# A nanobody against a putative quinol monooxygenase from Serratia

The starting design is a 113-residue nanobody, modelled against both helices and strands of a putative quinol monooxygenase from Serratia. Every structure here is a prediction, and every outcome is computed from those predicted interfaces rather than measured.

Target sequence: MEVRVIATLQAKPDSIEVVSDAVHEIIEASRLEVGNLQYDLHRDMDQPGTFVFFERWASSEALEKHNATEHFKRFVSQVDGKLEALDIKKLKKIA

Starting nanobody: QVQLVESGGGLVQPGRSLRLSCAASGYISIIDLLAWYRQAPGKQRELVASIYMDILTVYADSVKGRFTISRDNGKNTVYLQMNSLKPEDTAVYYCNVNNSDYWGQGTQVTVSS

The predicted pose of the binder on its target:
């Protein structure tokens, strides 16, 4: 069953460029994962340091594999210590 | 329904350490984001630390380098190791799971000489 994810990352004010680079870099590799159905980056229109991913994964297993990839581990290392806040919502479509 | 039970608070002198624990139930297999918040009298609840799937942590600037969030992978238990405590750390500490609206009673931490 598909898992939908909304991931919100708020960069610290002095780290917006670093976090922006990191969120842009992870996109292509994430979209190439077998279980990825959608991986789209957004910027909050009113908060310039806030980035939002809309993601669709074919299964919970696909999402777990994503979190274990080398590109995800690299992403984590790039943003470590650079975030003000993090929110992850895992969703199932119901309509 | 999620149930959250915080423990480990107390009265300590500045510079000392405490370890907070939180047991979460009702969402055991789907809890991915665990967090500690605190609320001092007359202030808004604020994020202290969060951890996503044991791999990505966020810390408030005021606690970075002094506090460490962790979780027990085999259980839905989250911990907050608080070192080098300061009077400004005085607050009720609450845990939270998946940014939900469920809150426990919290655990009081008081740092005073």
């Amino acid at each position: 069953m598909e898992v939908r994810v909304i991931a919100t990352l708020q960069a610290k004010p002095d780290s917006i460029e670093v976090v922006s680079d990191a969120v842009h870099e992870i996109i292509e590799a994430s979209r190439l994962e077998v279980g990825n159905l959608q991986y789209d980056l957004h910027r909050d229109m009113d908060q310039p340091g806030t980035f939002v991913f809309f993601e669709r994964w074919a299964s919970s297993e696909a999402l777990e594999k994503h979190n274990a990839t080398e590109h995800f581990k690299r992403f984590v290392s790039q943003v470590d210590g650079k975030l003000e806040a993090l929110d992850i919502k895992k969703l199932k479509k119901i309509a | 329904q999620v149930q959250l039970v915080e423990s480990g608070g107390g009265l300590v002198q500045p510079g000392r350490s405490l370890r907070l624990s939180c047991a979460a139930s009702g969402y055991i297999s789907i809890i991915d984001l665990l967090a500690w918040y605190r609320q001092a009298p007359g202030k808004q609840r604020e994020l202290v630390a969060s951890i996503y799937m044991d791999i990505l942590t966020v810390y408030a600037d005021s606690v970075k380098g002094r506090f460490t969030i962790s979780r027990d992978n085999g259980k839905n238990t989250v911990y907050l190791q608080m070192n080098s405590l300061k009077p400004e750390d005085t607050a009720v500490y609450y845990c939270n799971v998946n940014n939900s609206d469920y809150w426990g009673q919290g655990t009081q931490v008081t740092v005073s000489s």

Numbering runs sequentially along each chain, not by an antibody scheme. In CDR1, binder D32 forms a salt bridge with target K90. In CDR2, Y52 hydrogen-bonds to target N67, while I55, L56 and V58 cover a hydrophobic stretch that includes target F72, V79, L83 and L86. CDR3 hydrogen-bonds to target D87 and K89, and framework residues D61 and K64 lie near target K12.

Each candidate mutates the running best, initially this design, and is compared with it.

## The three CDR loops

What happens with L33K, I55D and L56I together? Binder L33 grazes target L86, D87 and I88, I55 rests on target F72, and L56 lies against target V79, L83 and L86.

Result: The modelled interaction gets much weaker, and no reliable pose emerges. Two new charges beside largely nonpolar surface are a plausible cause, though the three mutations cannot be separated.

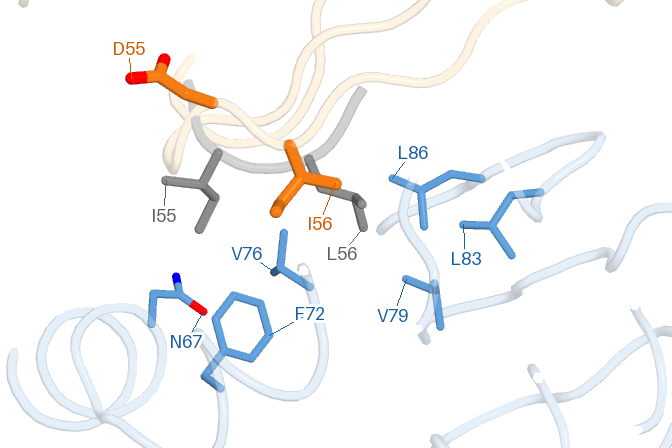
L56I and I55D, laid onto the earlier pose near target F72, V79, L83 and L86, with old side chains gray, new ones orange and target residues blue. Throughout, dashed lines are the polar contacts of just the one model drawn; only those that persist from model to model count as bonds in the text.

How does N98W fare? Binder N98, in CDR3, makes a backbone hydrogen bond to target K89.

Result: Predicted affinity is lower, and the binder's placement becomes uncertain. A backbone bond needs no particular side chain, but tryptophan's bulk may keep the loop from approaching the strand.

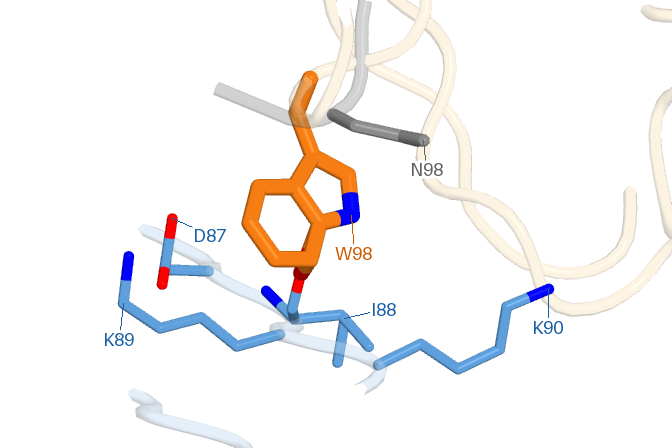
N98W beside target D87, I88, K89 and K90.

What about D32E, L33I and Y59F? Binder D32 holds the salt bridge to target K90, L33 brushes target residues 86 to 88, and Y59 lightly touches target K12.

Result: The modelled interaction gets weaker, with no dependable pose to inspect. All three mutations are conservative, so reach or shape may matter here, but the cause is unresolved.

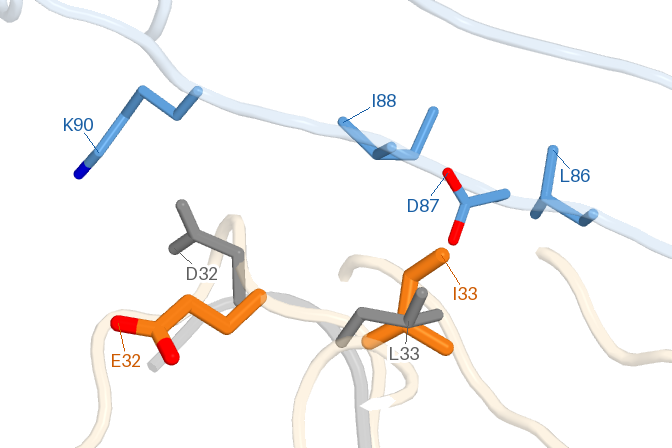
L33I and D32E with target L86, D87, I88 and K90.

Suppose Y52D comes with I55F? Binder Y52 bonds to target N67 and leans on target L86 and I88, while I55 meets target F72.

Result: Predicted affinity is far lower, and the complex cannot be modelled with confidence. Aspartate probably leaves a gap and an unpaired charge where the ring sat, though the larger residue at 55 could also contribute.

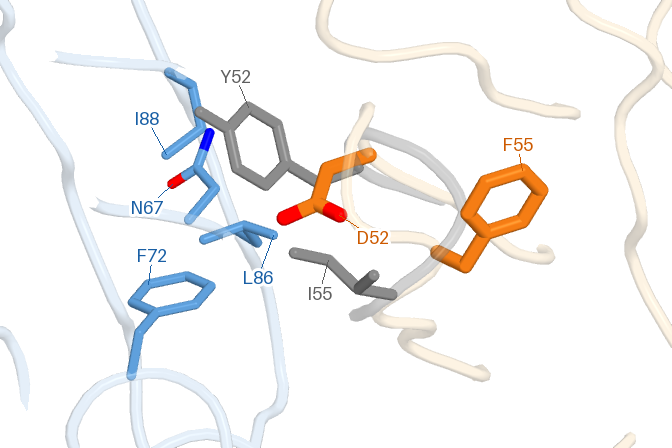
Y52D and I55F laid onto the earlier pose, near target N67, F72, L86 and I88.

What follows from Y52L, V58I and N99L? Besides binder Y52, these replace V58, which touches target L83 and A85, and N99, which hydrogen-bonds to target D87.

Result: The modelled interaction gets much weaker and yields no trustworthy pose. Leucine side chains cannot form hydrogen bonds, so losing those to target N67 and D87 is a likely explanation.

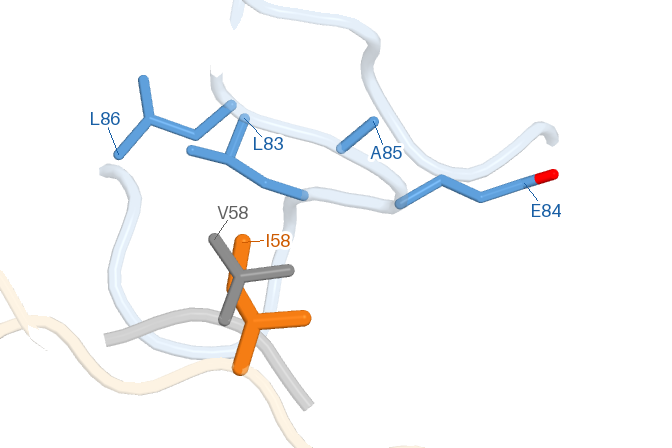
V58I beside target L83, E84, A85 and L86.

And Y52F with T57D? The first removes the hydroxyl from the binder residue bonded to target N67, and the second replaces a threonine that skims target D80.

Result: Predicted affinity is lower, and the pose is again in doubt. Either the missing hydroxyl or a new negative charge near target D80 could be responsible.

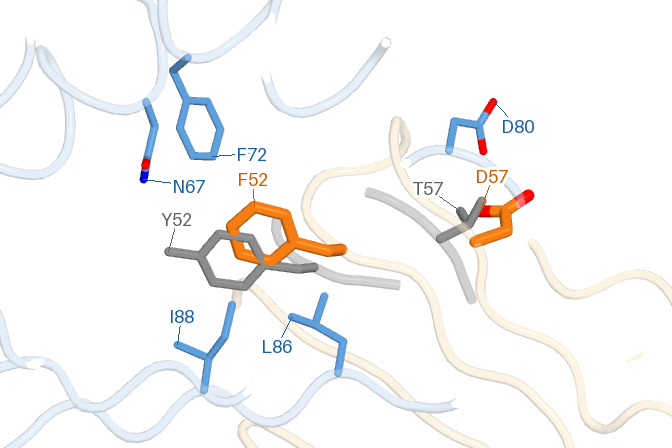
Y52F and T57D with target N67, F72, D80, L86 and I88.

## CDR2 beside the target's helices

What do M53P and N99S do together? Binder M53 makes only glancing contact with target N67, and N99 lies against target D87 and bonds to it.

Result: The modelled interaction gets stronger, and this candidate becomes the running best. P53 settles against target N67 and F72. S99 keeps the bond to target D87 and adds a backbone bond to target K89. In CDR1, binder I30 now meets target E64, and I31 meets target S60 and L63. Proline may steady its loop while the small serine lets CDR3 approach the strand, but neither can be credited alone.

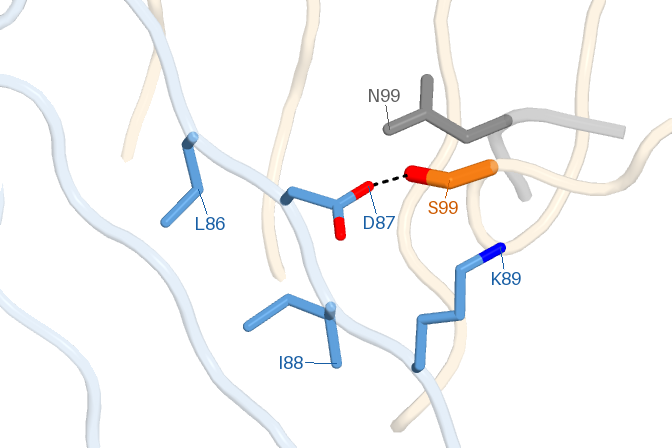
N99S along target L86, D87, I88 and K89.

Where do Y52Q and P53D lead? Binder Y52 now touches target N67, F72 and I88, still bonding to N67, and P53 sits against the first two.

Result: Predicted affinity is much lower, with no credible pose. Glutamine can hydrogen-bond but lacks tyrosine's flat face, and aspartate brings charge toward target F72, so both may suit this site poorly.

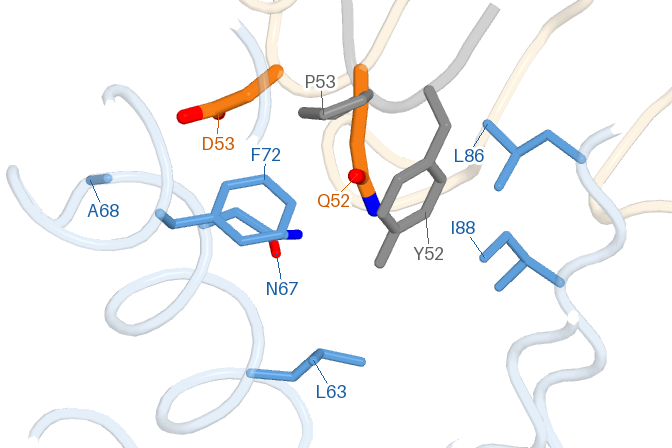
Y52Q and P53D among target L63, N67, F72, L86 and I88.

What if the only mutation is P53G, removing the binder ring that rests on target N67 and F72?

Result: Predicted affinity is higher, so G53 joins S99 in the running best. Glycine itself hardly reaches target N67, but binder I30 gains a backbone bond to that residue and I55 gains contact with target K73. The benefit seems indirect, perhaps because a more flexible loop lets its neighbours settle.

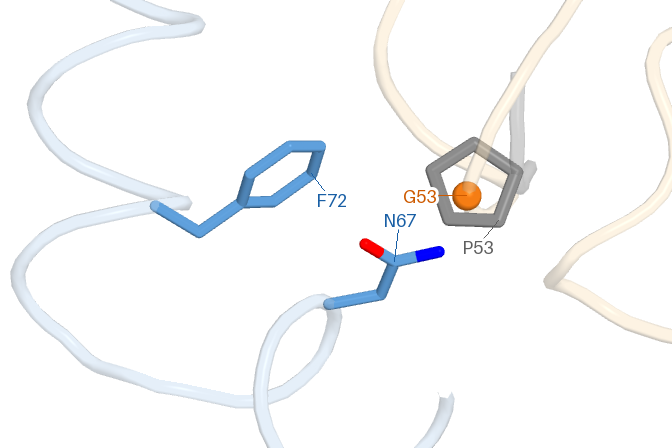
P53G next to target N67 and F72.

## CDR1 between target E64 and K90

How does the binder respond to I30E, I55V and N98D? Its I30 lies against target E64 and N67, with a backbone bond to N67. I55 spans target F72, K73 and V76, and N98 just reaches target K90.

Result: The modelled interaction gets far weaker. E30, V55 and D98 only graze target K90, V76 and K89, respectively. Binder S99 gains a backbone bond to target K89, but I31 loses target S60, L63 and E64. Thinner contact with the helices from both CDR1 and CDR2 probably explains the drop.

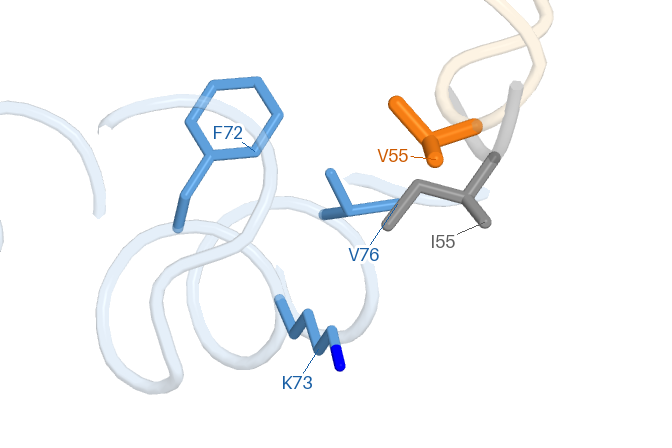
I55V near target F72, K73 and V76.

What about I30E with D32L? This changes the binder isoleucine beside target E64 and N67, along with the aspartate paired with target K90.

Result: Predicted affinity is lower. L32 nestles among target V5, L63, I88 and K90, and E30 makes a backbone bond to K90. Binder Y52 gains target L86, and S99 bonds to target K89. These gains apparently fail to offset the lost salt bridge and the helix contacts that binder residues 30 and 31 give up.

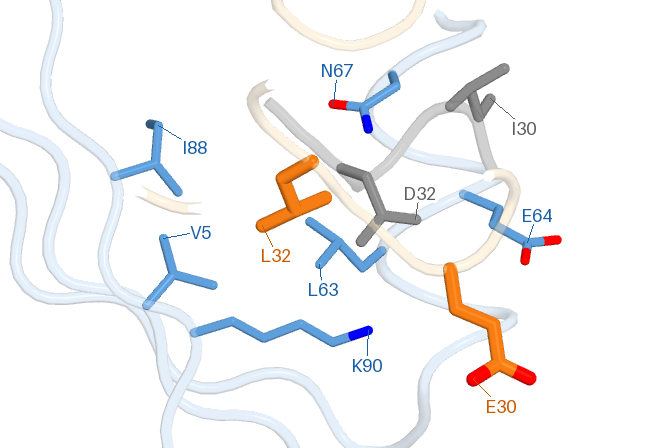
D32L and I30E with target V5, L63, E64, N67, I88 and K90.

What does I30E do alone, replacing the side chain that lies against target E64 and N67?

Result: The modelled interaction gets weaker. E30 makes a backbone bond to target K90 but sits near the like charge of target E64. Binder D32, Y52 and S99 add contacts along the target strand, while I31 again leaves the helix. Repulsion may be pushing CDR1 away from it, a cost in this setting.

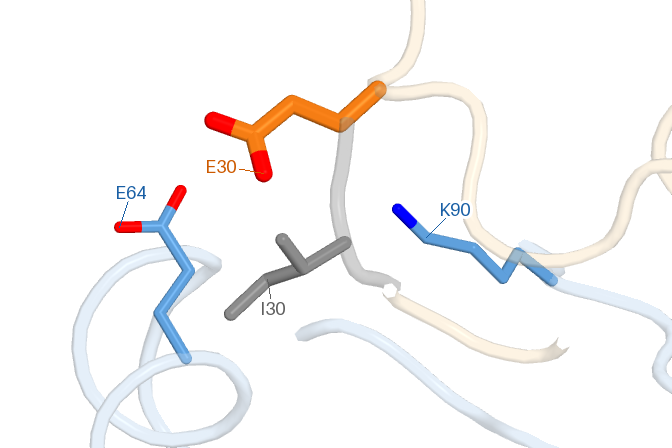
I30E between target E64 and K90, with the old binder laid onto the new pose.

And if I30E is paired with V58I? Binder I30 meets target E64 and N67 as before, and V58 rests on target L83.

Result: Here too, predicted affinity is lower. The larger I58 extends to target A85 and L86, but E30 lies near target E64 and binder I31 loses its helix contacts. The extra hydrophobic contact does not appear to make up for the CDR1 change.

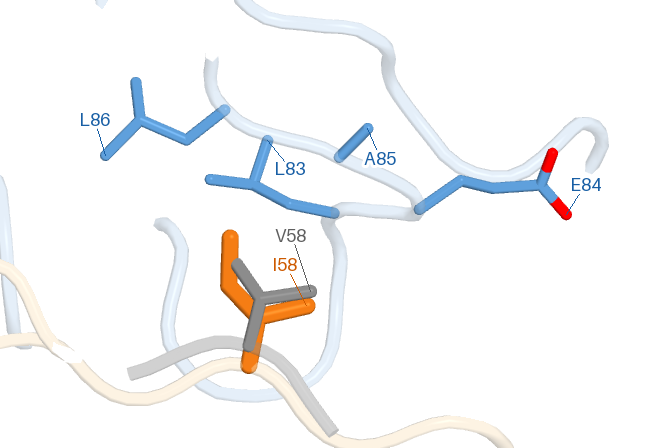
V58I against target L83, E84, A85 and L86.

What comes of I30E, D32L and G53P together? Binder I30 touches target E64 and N67, D32 pairs with target K90, and G53 scarcely meets target N67.

Result: The modelled interaction gets stronger, and all three mutations enter the running best. L32 fits against target L63, I88 and K90, and P53 against target N67 and F72. E30 contacts target K90, though it remains near target E64. Binder I31 leaves the helix, but Y52 gains target L86 and S99 gains bonds to the backbone at target I88 and K89.

The same two CDR1 mutations lowered predicted affinity with G53, so proline makes the difference here. Perhaps once CDR1 shifts toward the strand, proline supplies helix contact that the binder otherwise lacks.

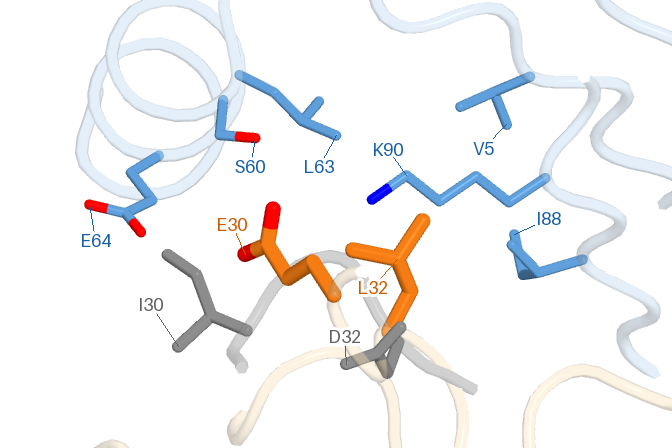
I30E and D32L near target L63, E64, I88 and K90, with the old binder laid onto the new pose.

## The centre and rim of the interface

What does Y52F do by itself? Binder Y52 hydrogen-bonds to target N67 and lies against N67, F72, L86 and I88.

Result: Predicted affinity is far lower. F52 keeps the three hydrophobic partners, and binder L56 gains target L83, but both the bond and the contact with target N67 disappear. Since only a hydroxyl is removed, that hydrogen bond looks like a key anchor.

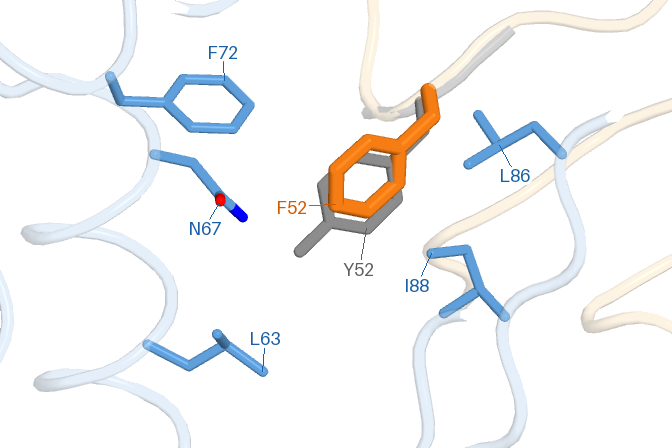
Y52F among target L63, N67, F72, L86 and I88.

How about S29T, at a CDR1 serine that rests against target K90?

Result: Predicted affinity is essentially unchanged, and the running best keeps S29. Threonine touches target K90 only lightly, which suggests that this contact contributes little.

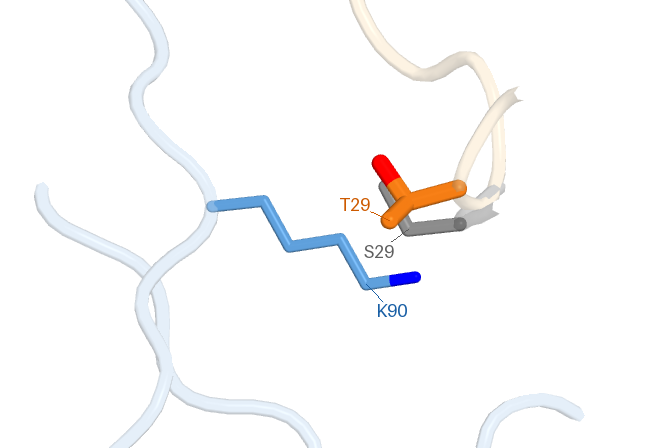
S29T beside target K90.

What happens with L32Q, P53R and L56S? Binder L32 meets target L63, I88 and K90, P53 meets target N67 and F72, and L56 meets target V76 and L86.

Result: The modelled interaction gets much weaker, and no convincing pose remains. Three nonpolar side chains become polar or charged, probably undoing hydrophobic contact, though their separate shares are unknown.

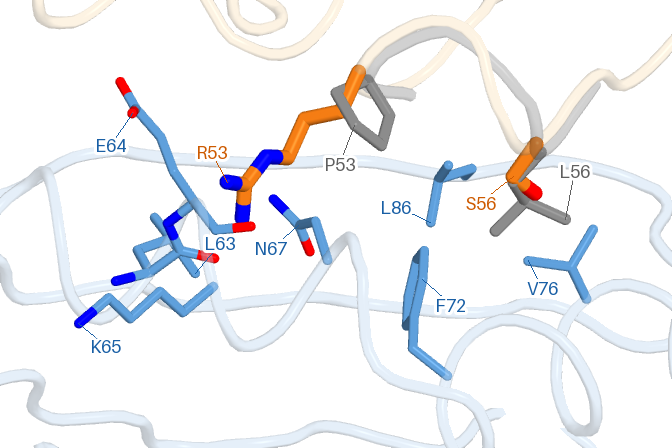
L56S and P53R laid onto the earlier pose, near target N67, F72, V76 and L86.

## The whole interface

The best design overall carries I30E, D32L, M53P and N99S. Its modelled interface is confident, and its predicted affinity is far higher than that of the starting design.

Final nanobody: QVQLVESGGGLVQPGRSLRLSCAASGYISEILLLAWYRQAPGKQRELVASIYPDILTVYADSVKGRFTISRDNGKNTVYLQMNSLKPEDTAVYYCNVNSSDYWGQGTQVTVSS

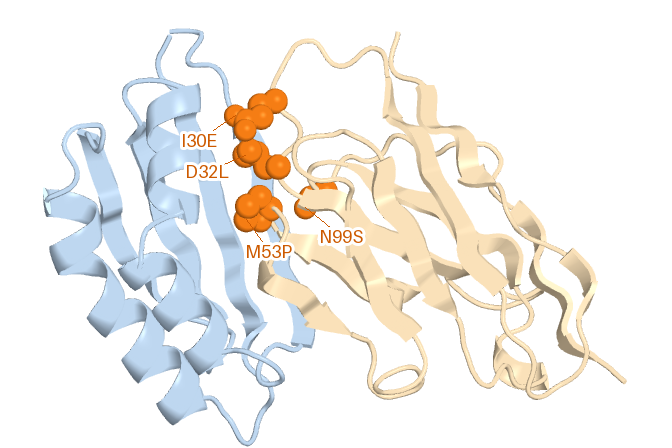
The final complex, with the target pale blue, the binder pale orange and the side chains that differ from the start as orange spheres.

What does this target want from a binder? Most clearly, the predictions favor tyrosine at binder position 52, with its ring against target F72, L86 and I88 and its hydroxyl bonded to target N67. Around it they favor nonpolar side chains: L33 on target residues 86 to 88, I55 and L56 on target F72, V76 and L86, and V58 on target L83 and A85. A small polar residue at binder 99 suits target D87 and the adjoining backbone, and framework D61 keeps a salt bridge to target K12.

Binder positions 30, 32 and 53 are best chosen together. Glycine at 53 is favored with I30 and D32, but proline with E30 and L32, where the leucine reaches target L63, I88 and K90. E30 belongs to that combination, and on its own it lowers predicted affinity.

The predictions argue against removing the tyrosine hydroxyl or placing tryptophan at binder 98. Less firmly, because those mutations come in groups, they also discourage charged or polar side chains where the binder covers the target's hydrophobic surface.